Researcher: The target is an ABM domain-containing protein. Its site is a surface of helices, strands and loops, approached by an 86-residue minibinder.

The target sequence is: MIGVVATLKVQPAKAAEFEKVFLDLAAKVKANEPGCLVYQLTRSKTEEGVYKVLELYASMDALKHHGGTDYFKAAGAAMGPTMAGAPVIEYLDAVE

The starting binder is: MDVEELKKVFVKKEGGDDPFERGHARSKFDRFVEAVEEKDAKKARDALYLMKEYFGGGFIDLVPLDEDGTAEEHWEAFVKKVEENQ

Modelled complex:
């Protein structure tokens, strides 16, 4: 299993727009990607506009598939204008 | 080129002026370098594949992917294309 933590920095004034776009993406991921075991948007309790996306994939092939979907690319384009900075993506190996 | 110069070129080529895309480029590049430093052939190949899936149609498509390549061979192929296209 492969873990991912994505740190997204969002303009506070556009947080509602960002969350709406992201939750639509998450619904599509859950409906279409059985290899995506966890796909959860979370808000930082201490940093305004900072989100962590908590992700778990059954395999590297599942992660590769996710990154190539048209709805993921479309969501990235829609989220871009809401960003306050560059995302940081951390890739993690599951301890099993 | 050293690793930091290669990173700057790759991040600019794939991310352009979009901070969102540059963040993805940087994180994926760092995963690839980690795999090469570990001499993990599968991890290096998979890191290149993640770049190709995300940045399809871009510079990364020029980098050949040898399913049976060593981590060092993947790195050399990547470096060659970055240097040829800077």
């Amino acid at each position: 299993m492969i873990g991912v933590v994505a740190t997204l920095k969002v303009q506070p004034a556009k947080a509602a727009e960002f969350e709406k776009v992201f939750l639509d993406l998450a619904a599509k991921v859950k409906a279409n990607e059985p290899g995506c075991l966890v796909y959860q948007l979370t808000r930082s309790k201490t940093e305004e506009g900072v989100y962590k996306v908590l992700e778990l994939y059954a395999s590297m092939d599942a992660l590769k598939h996710h990154g190539g979907t048209d709805y993921f690319k479309a969501a990235g384009a829609a989220m871009g204008p809401t960003m306050a900075g560059a995302p940081v993506i951390e890739y993690l190996d599951a301890v099993e | 080129m050293d690793v930091e110069e290669l990173k700057k070129v790759f991040v600019k080529k794939e991310g352009g002026d979009d901070p969102f895309e540059r963040g993805h480029a940087r994180s994926k590049f760092d995963r690839f370098v980690e795999a090469v430093e570990e001499k993990d052939a599968k991890k290096a190949r998979d890191a290149l594949y993640l770049m190709k899936e995300y940045f399809g149609g871009g510079f990364i498509d020029l980098v050949p992917l040898d399913e049976d390549g060593t981590a060092e061979e993947h790195w050399e192929a990547f470096v060659k294309k970055v240097e040829e296209n800077q």

How do they meet?

Modeller: Every structure and outcome here comes from prediction, with no binding measured. The binder's second helix runs along target Pro87, Ile89 and Tyr91 and reaches Gly76 and Met79. Its third helix lies against target Met60, Leu63, Lys64 and Phe72. All mutations are in the binder, and each mutant is compared with the incumbent, the best design so far.

Researcher: What does Tyr54Met, in the third helix, do?

Modeller: Computed binding goes down, so the start remains the incumbent. Tyr54 rests against target Phe72, whereas the mutant cannot be placed reliably on the target. Losing an aromatic pairing may matter, but there are no dependable new contacts to judge from.

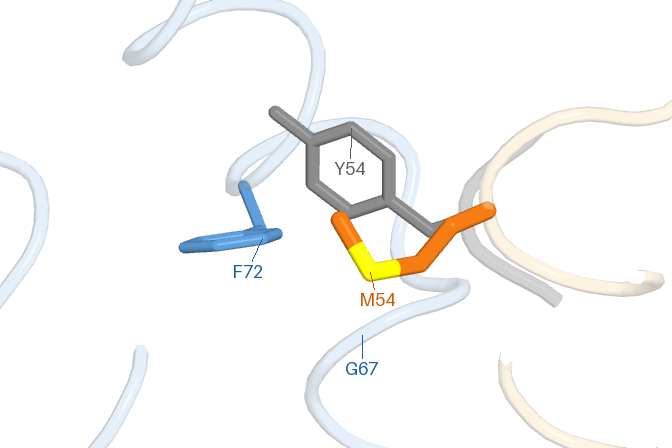
Tyr54Met overlaid on the earlier design's pose, with the old side chain gray, the new one orange, and target Gly67 and Phe72 blue. Each close-up shows one of several predicted models, with close polar atoms joined by dashes; only those that persist from model to model count as bonds in the text.

Researcher: And Tyr54Met together with Asp18Asn, in the loop before the second helix?

Modeller: That pair is strongly favored by the calculation and becomes the incumbent. Asp18 has no stable partner, but Asn18 hydrogen-bonds to the backbone of target Gly76, plausibly because an amide can donate a hydrogen bond where a carboxylate cannot. Met54 sits against target Phe72, and binder Pro19 gains target Gly80 and Met83, while binder Arg31 loses its salt bridge to target Asp93. Comparison with Tyr54Met alone points to Asn18 as the source of the gain, at least alongside Met54.

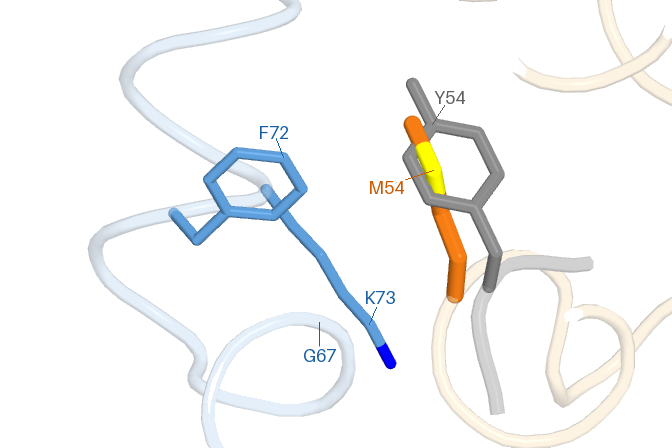
Tyr54Met beside target Gly67, Phe72 and Lys73.

Researcher: What about Phe20Trp, early in the second helix?

Modeller: Computed binding is essentially unchanged, and Phe20 stays. It touches target Leu8, Phe72, Gly76 and Met79; tryptophan keeps these and adds Met83 and Pro87. This nonpolar patch seems to accept a larger ring without rewarding it.

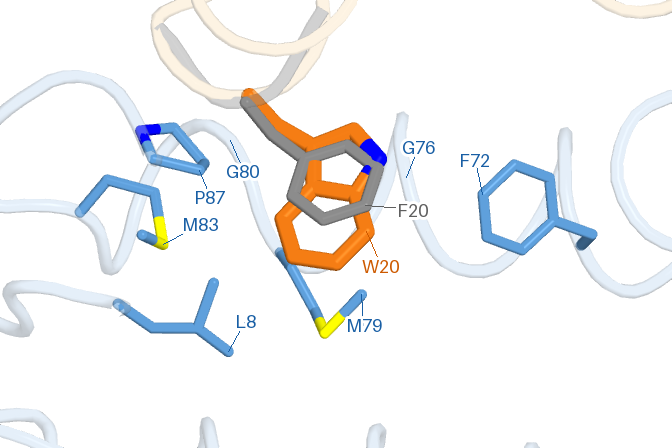
Phe20Trp among target Leu8, Phe72, Gly76, Met79, Met83 and Pro87.

Researcher: Farther along that helix, how does Arg31Phe fare?

Modeller: By the model, it is far more likely to bind, and Phe31 is carried forward. Both side chains lie against target Tyr91, but a phenyl ring probably suits that aromatic surface better than a flexible, charged arginine. Binder Leu50 now reaches the same tyrosine, suggesting a small hydrophobic cluster.

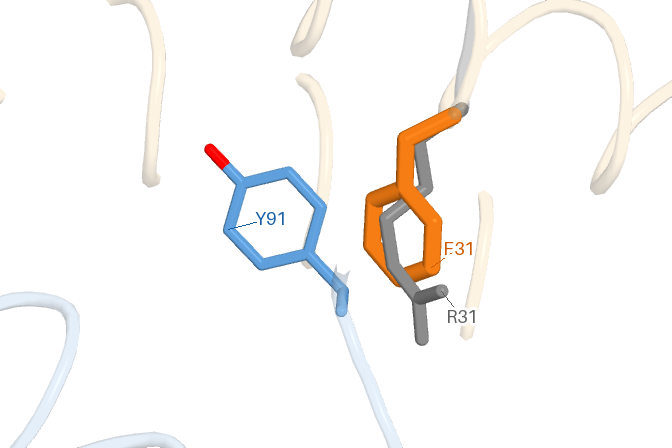
Arg31Phe next to target Tyr91.

Researcher: Suppose Asn18Phe is combined with Phe20Ile.

Modeller: The calculation strongly disfavors this mutant, and no trustworthy arrangement emerges. Phenylalanine cannot reproduce Asn18's hydrogen bond to target Gly76, and branched isoleucine may fit target Phe72 and Met79 less well than a flat ring. Either mutation, or both, could be responsible.

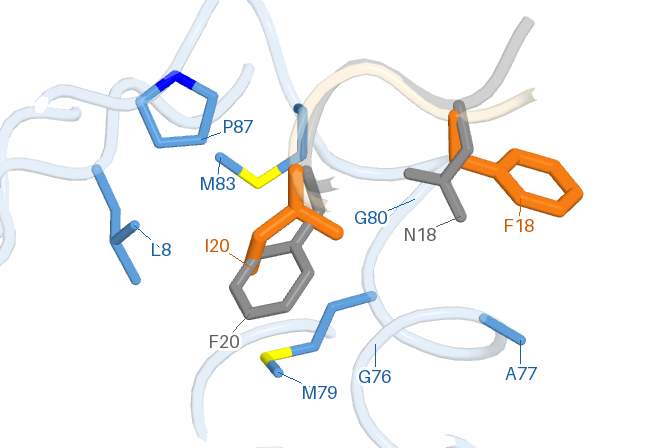
Asn18Phe and Phe20Ile with target Leu8, Gly76, Ala77, Met79 and Met83.

Researcher: What happens with Gly23Ala, within the second helix?

Modeller: It is predicted to destabilize the complex severely. Gly23 only grazes target Ala86, Pro87 and Ile89, and with alanine the binder's placement becomes uncertain. Alanine usually suits a helix better, so the likely explanation is that this close approach leaves no room for a methyl group.

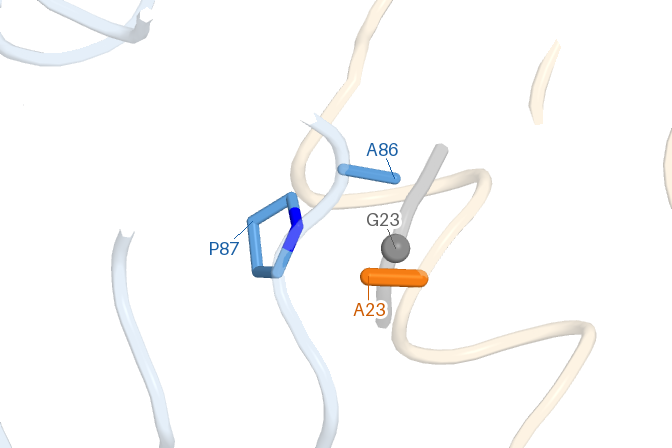
Gly23Ala opposite target Ala86 and Pro87.

Researcher: And Glu21Phe, in the same helix?

Modeller: Computed binding goes up, making this the incumbent. Glu21 just brushes target Ala77, while Phe21 settles against target Lys73 and Gly76. A ring can plausibly cover the lysine's hydrocarbon stem and the backbone that glycine leaves exposed. Binder His24 also gains target Phe72, and binder Met54 gains target Gly67.

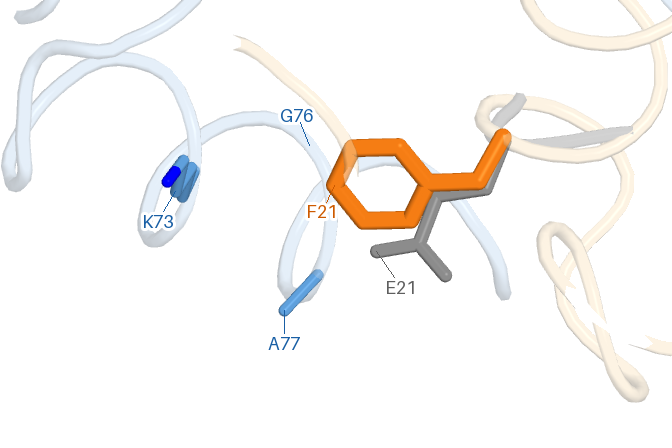
Glu21Phe alongside target Lys73, Gly76 and Ala77.

Researcher: How does Phe21His compare?

Modeller: It is much less likely to bind, by the model, so Phe21 remains. Histidine only skims target Gly76 and Ala77, and the contacts just gained by binder His24 and Met54 disappear. A smaller, more polar ring apparently cannot cover this surface.

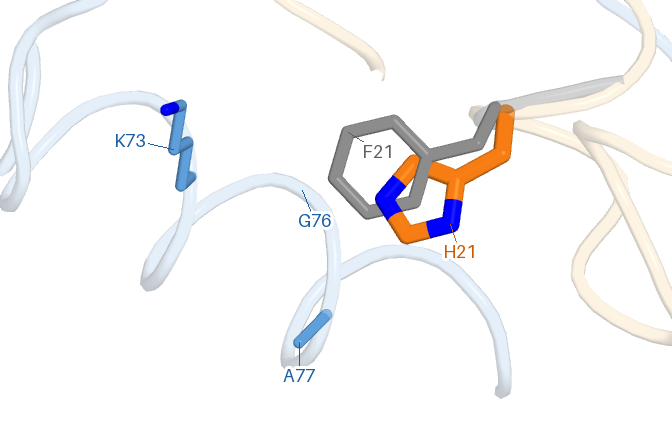
Phe21His with target Lys73, Gly76 and Ala77.

Researcher: What of Pro19Thr, at the start of the second helix?

Modeller: The calculation has no real preference, and the incumbent stands. Proline touches target Gly80 and Met83; threonine keeps Met83 and shifts toward Gly85 and Ala86 in the target's loop. The exchange looks roughly even.

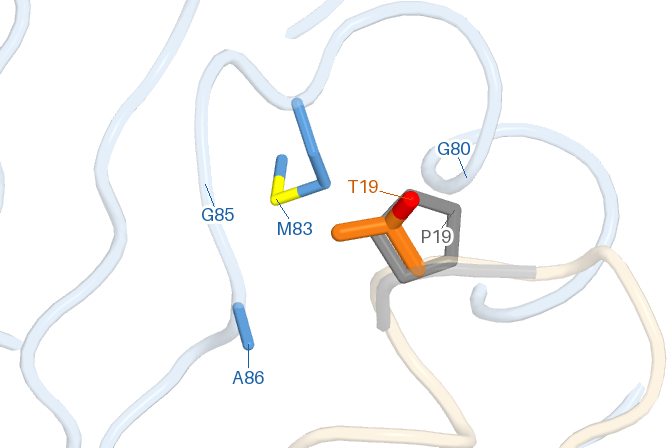
Pro19Thr near target Gly80, Met83, Gly85 and Ala86.

Researcher: Take Phe21Ser with Asp46Ala, which lies in the third helix.

Modeller: Computed binding falls steeply. Serine gives up the ring's contacts with target Lys73 and Gly76 and finds no lasting replacement. Ala46 still touches target Met60 but loses the aspartate's salt bridge to target Lys64. Packing and charge pairing go together, so their costs cannot be separated.

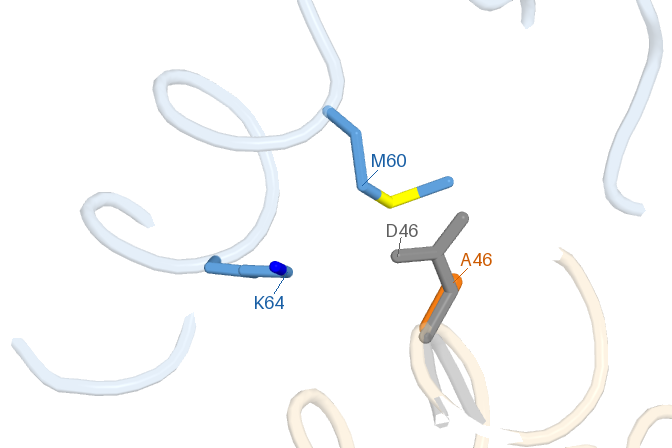
Asp46Ala beside target Met60 and Lys64.

Researcher: What does Ser27Tyr do in the middle of the second helix?

Modeller: It is disfavored by the calculation. Ser27 hydrogen-bonds to the backbone of target Ile89. Tyrosine spreads across target Ile89, Glu90 and Tyr91, bonding to the backbone of Tyr91 instead. Despite that broader contact, the short serine probably fits better between helix and strand.

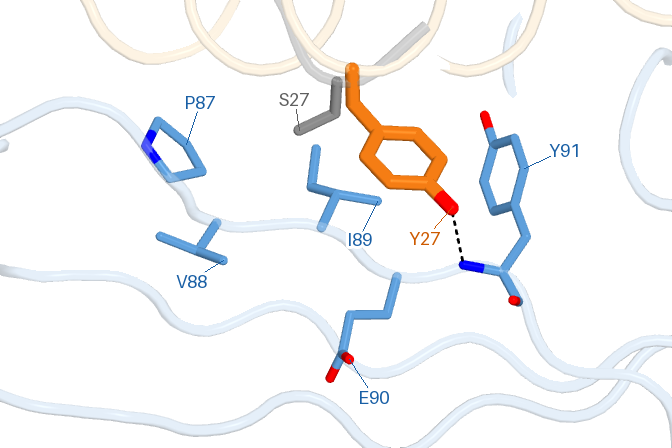
Ser27Tyr along the target stretch from Pro87 to Tyr91.

Researcher: And His24Leu, one turn earlier?

Modeller: The model makes it far less likely to bind. Both residues touch target Phe72 and Ile89. Binder Leu50 loses target Tyr91, while binder Phe20 gains contacts, so the contacts do not readily explain so large a drop. Histidine's flat shape or polarity may matter.

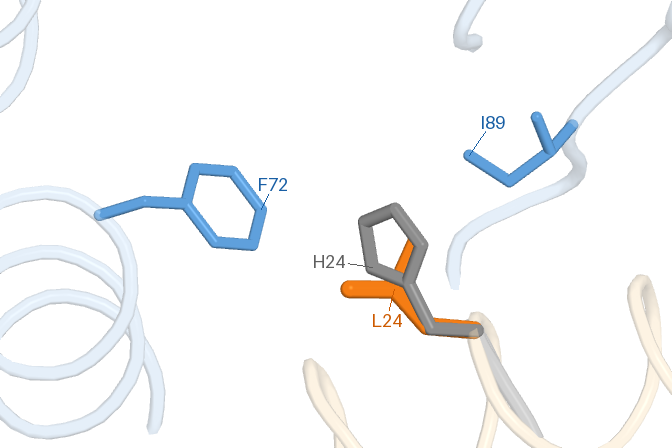
His24Leu with target Phe72 and Ile89.

Researcher: Back in the third helix, what about Met54Asp?

Modeller: A large destabilization of the complex is predicted. Methionine lies against target Gly67 and Phe72; aspartate leaves both for a salt bridge with target Lys64. Binder Asp46 loses its own bridge to that lysine, and binder Lys28 loses its hydrogen bond to target Tyr91. The mutant seems to sacrifice nonpolar packing merely to swap one ion pair for another.

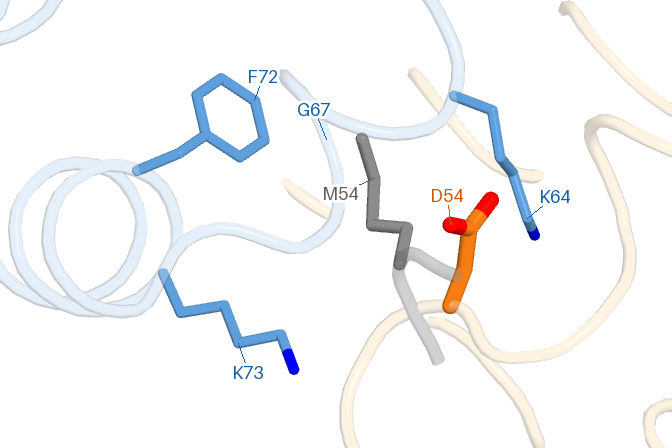
Met54Asp among target Lys64, Gly67, Phe72 and Lys73.

Researcher: How does Phe20Lys come out?

Modeller: Computed binding drops sharply. Lysine keeps target Gly76 and Met79 and reaches Leu8, but loses Phe72, and binder Leu50 parts from target Tyr91. Placing a charge in this greasy patch is probably costly, particularly with the ring gone.

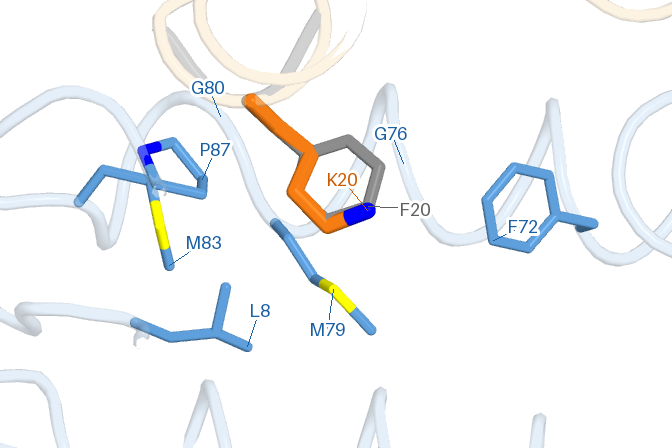
Phe20Lys amid target Leu8, Phe72, Gly76 and Met79.

Researcher: And Pro19Phe, next door?

Modeller: It is about as likely to bind as the incumbent, by the model, so Pro19 is kept. The ring leaves target Gly80 and extends along the target loop from Met83 to Ala86. Together with the threonine result, this suggests a position that tolerates quite different shapes.

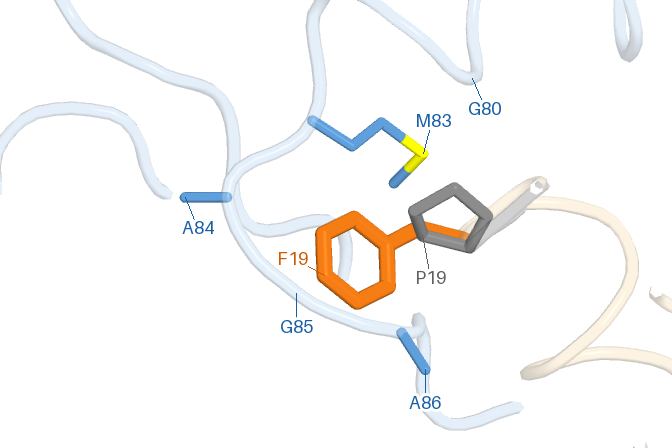
Pro19Phe near target Gly80, Met83, Ala84, Gly85 and Ala86.

Researcher: What follows from Asn18Trp in the binder's loop?

Modeller: The calculation heavily disfavors it. Tryptophan leans on target Ala77 in place of the hydrogen bond to target Gly76, and binder Pro19 loses target Gly80 and Met83. The small amide may position the start of the helix in a way that bulk cannot.

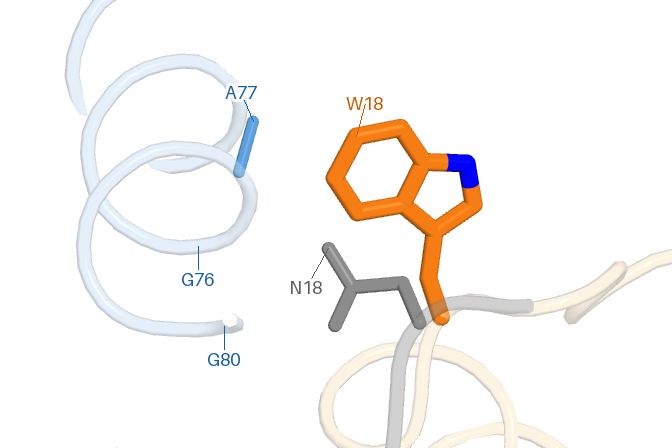
Asn18Trp beside target Gly76, Ala77 and Gly80.

Researcher: Consider Phe21Leu with Leu50Gln, one in each contacting helix.

Modeller: Together they are predicted to destabilize the complex greatly. Leu21 does not maintain the contacts with target Lys73 and Gly76. Polar Gln50 retains target Met60 and Lys64 but loses Leu63 and Tyr91, and binder Ser27 switches its hydrogen bond from the backbone of target Ile89 to Tyr91. Both mutations thin the nonpolar packing, so neither can be singled out.

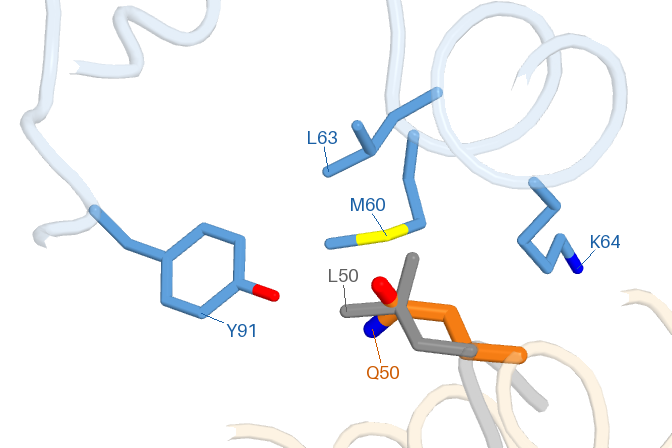
Leu50Gln among target Met60, Leu63, Lys64 and Tyr91.

Researcher: What does the charge reversal Glu53Lys do in the third helix?

Modeller: Computed binding holds about level, and Glu53 stays. Either residue rests against target Lys64 and makes a backbone hydrogen bond to target Lys73. Neither contact requires a particular side-chain charge, which may explain the indifference.

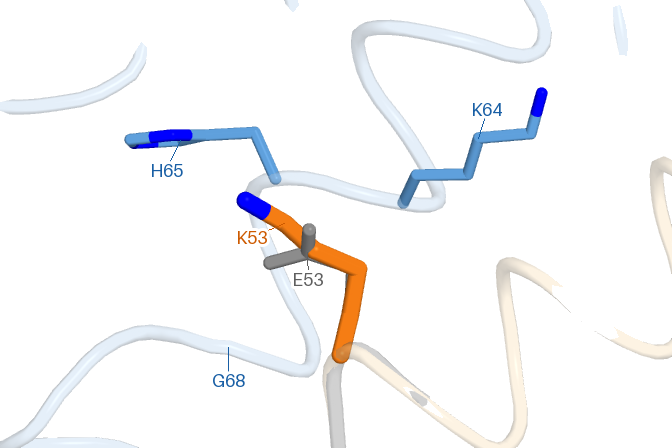
Glu53Lys with target Lys64, His65 and Gly68.

Researcher: And Phe20Ser with Leu50Val?

Modeller: This mutant is strongly disfavored by the calculation, which cannot settle on how it docks. In the incumbent, Phe20 covers target Phe72, Gly76 and Met79, while Leu50 meets target Met60, Leu63, Lys64 and Tyr91. Shortening both presumably leaves these patches underfilled, though each mutation's share is unknown.

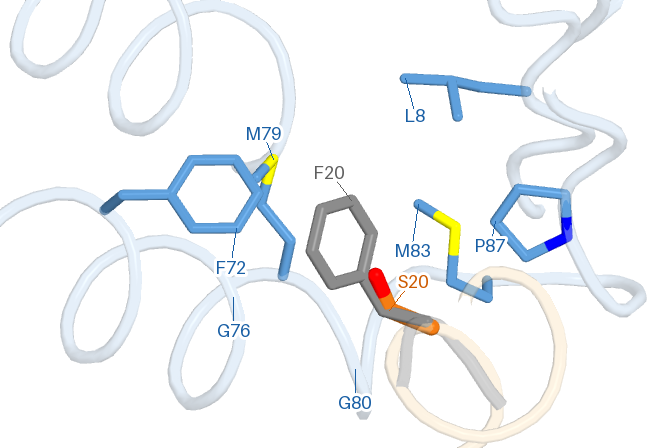
Phe20Ser overlaid on the earlier design's pose, with target Leu8, Phe72, Gly76 and Met79.

Researcher: Which design ranks highest overall?

Modeller: The one carrying Asp18Asn, Glu21Phe, Arg31Phe and Tyr54Met. By the model, it is far more likely to bind than the start, and its interface is predicted with confidence.

Its sequence is: MDVEELKKVFVKKEGGDNPFFRGHARSKFDFFVEAVEEKDAKKARDALYLMKEMFGGGFIDLVPLDEDGTAEEHWEAFVKKVEENQ

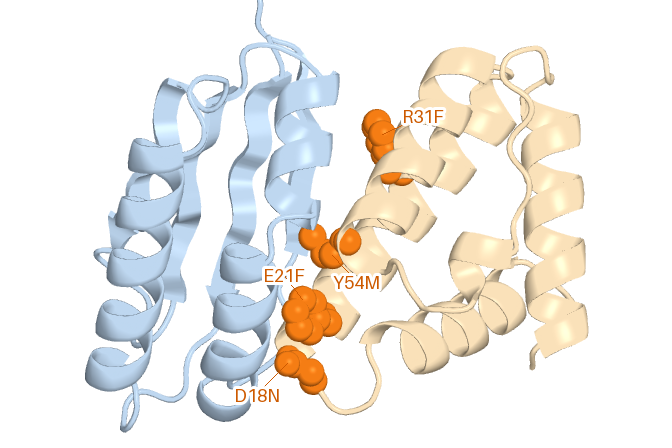
The whole complex, with the target pale blue, the binder pale orange, and the side chains changed by Asp18Asn, Glu21Phe, Arg31Phe and Tyr54Met as orange spheres.

Researcher: So what does this target want from a binder?

Modeller: The predictions favor aromatic rings at three binder positions: phenylalanine or tryptophan at 20 against target Phe72 and Met79, phenylalanine at 21 over target Lys73 and Gly76, and phenylalanine at 31 on target Tyr91. They also favor short polar side chains that bond to the target's backbone, Asn18 to target Gly76 and Ser27 to target Ile89, with glycine kept at binder position 23 and histidine at 24.

On the binder's third helix, they favor a largely nonpolar residue at 54 against target Phe72, although methionine is not shown to beat tyrosine. Binder Leu50 and the salt bridge from Asp46 to target Lys64 look worth keeping, on the weaker evidence of double mutants. Binder positions 19 and 53 allow some variety.

The predictions argue against added bulk at 18, 23 or 27, lysine at 20, small or polar residues at 21, leucine at 24 and aspartate at 54, even when the substitute makes new contacts of its own.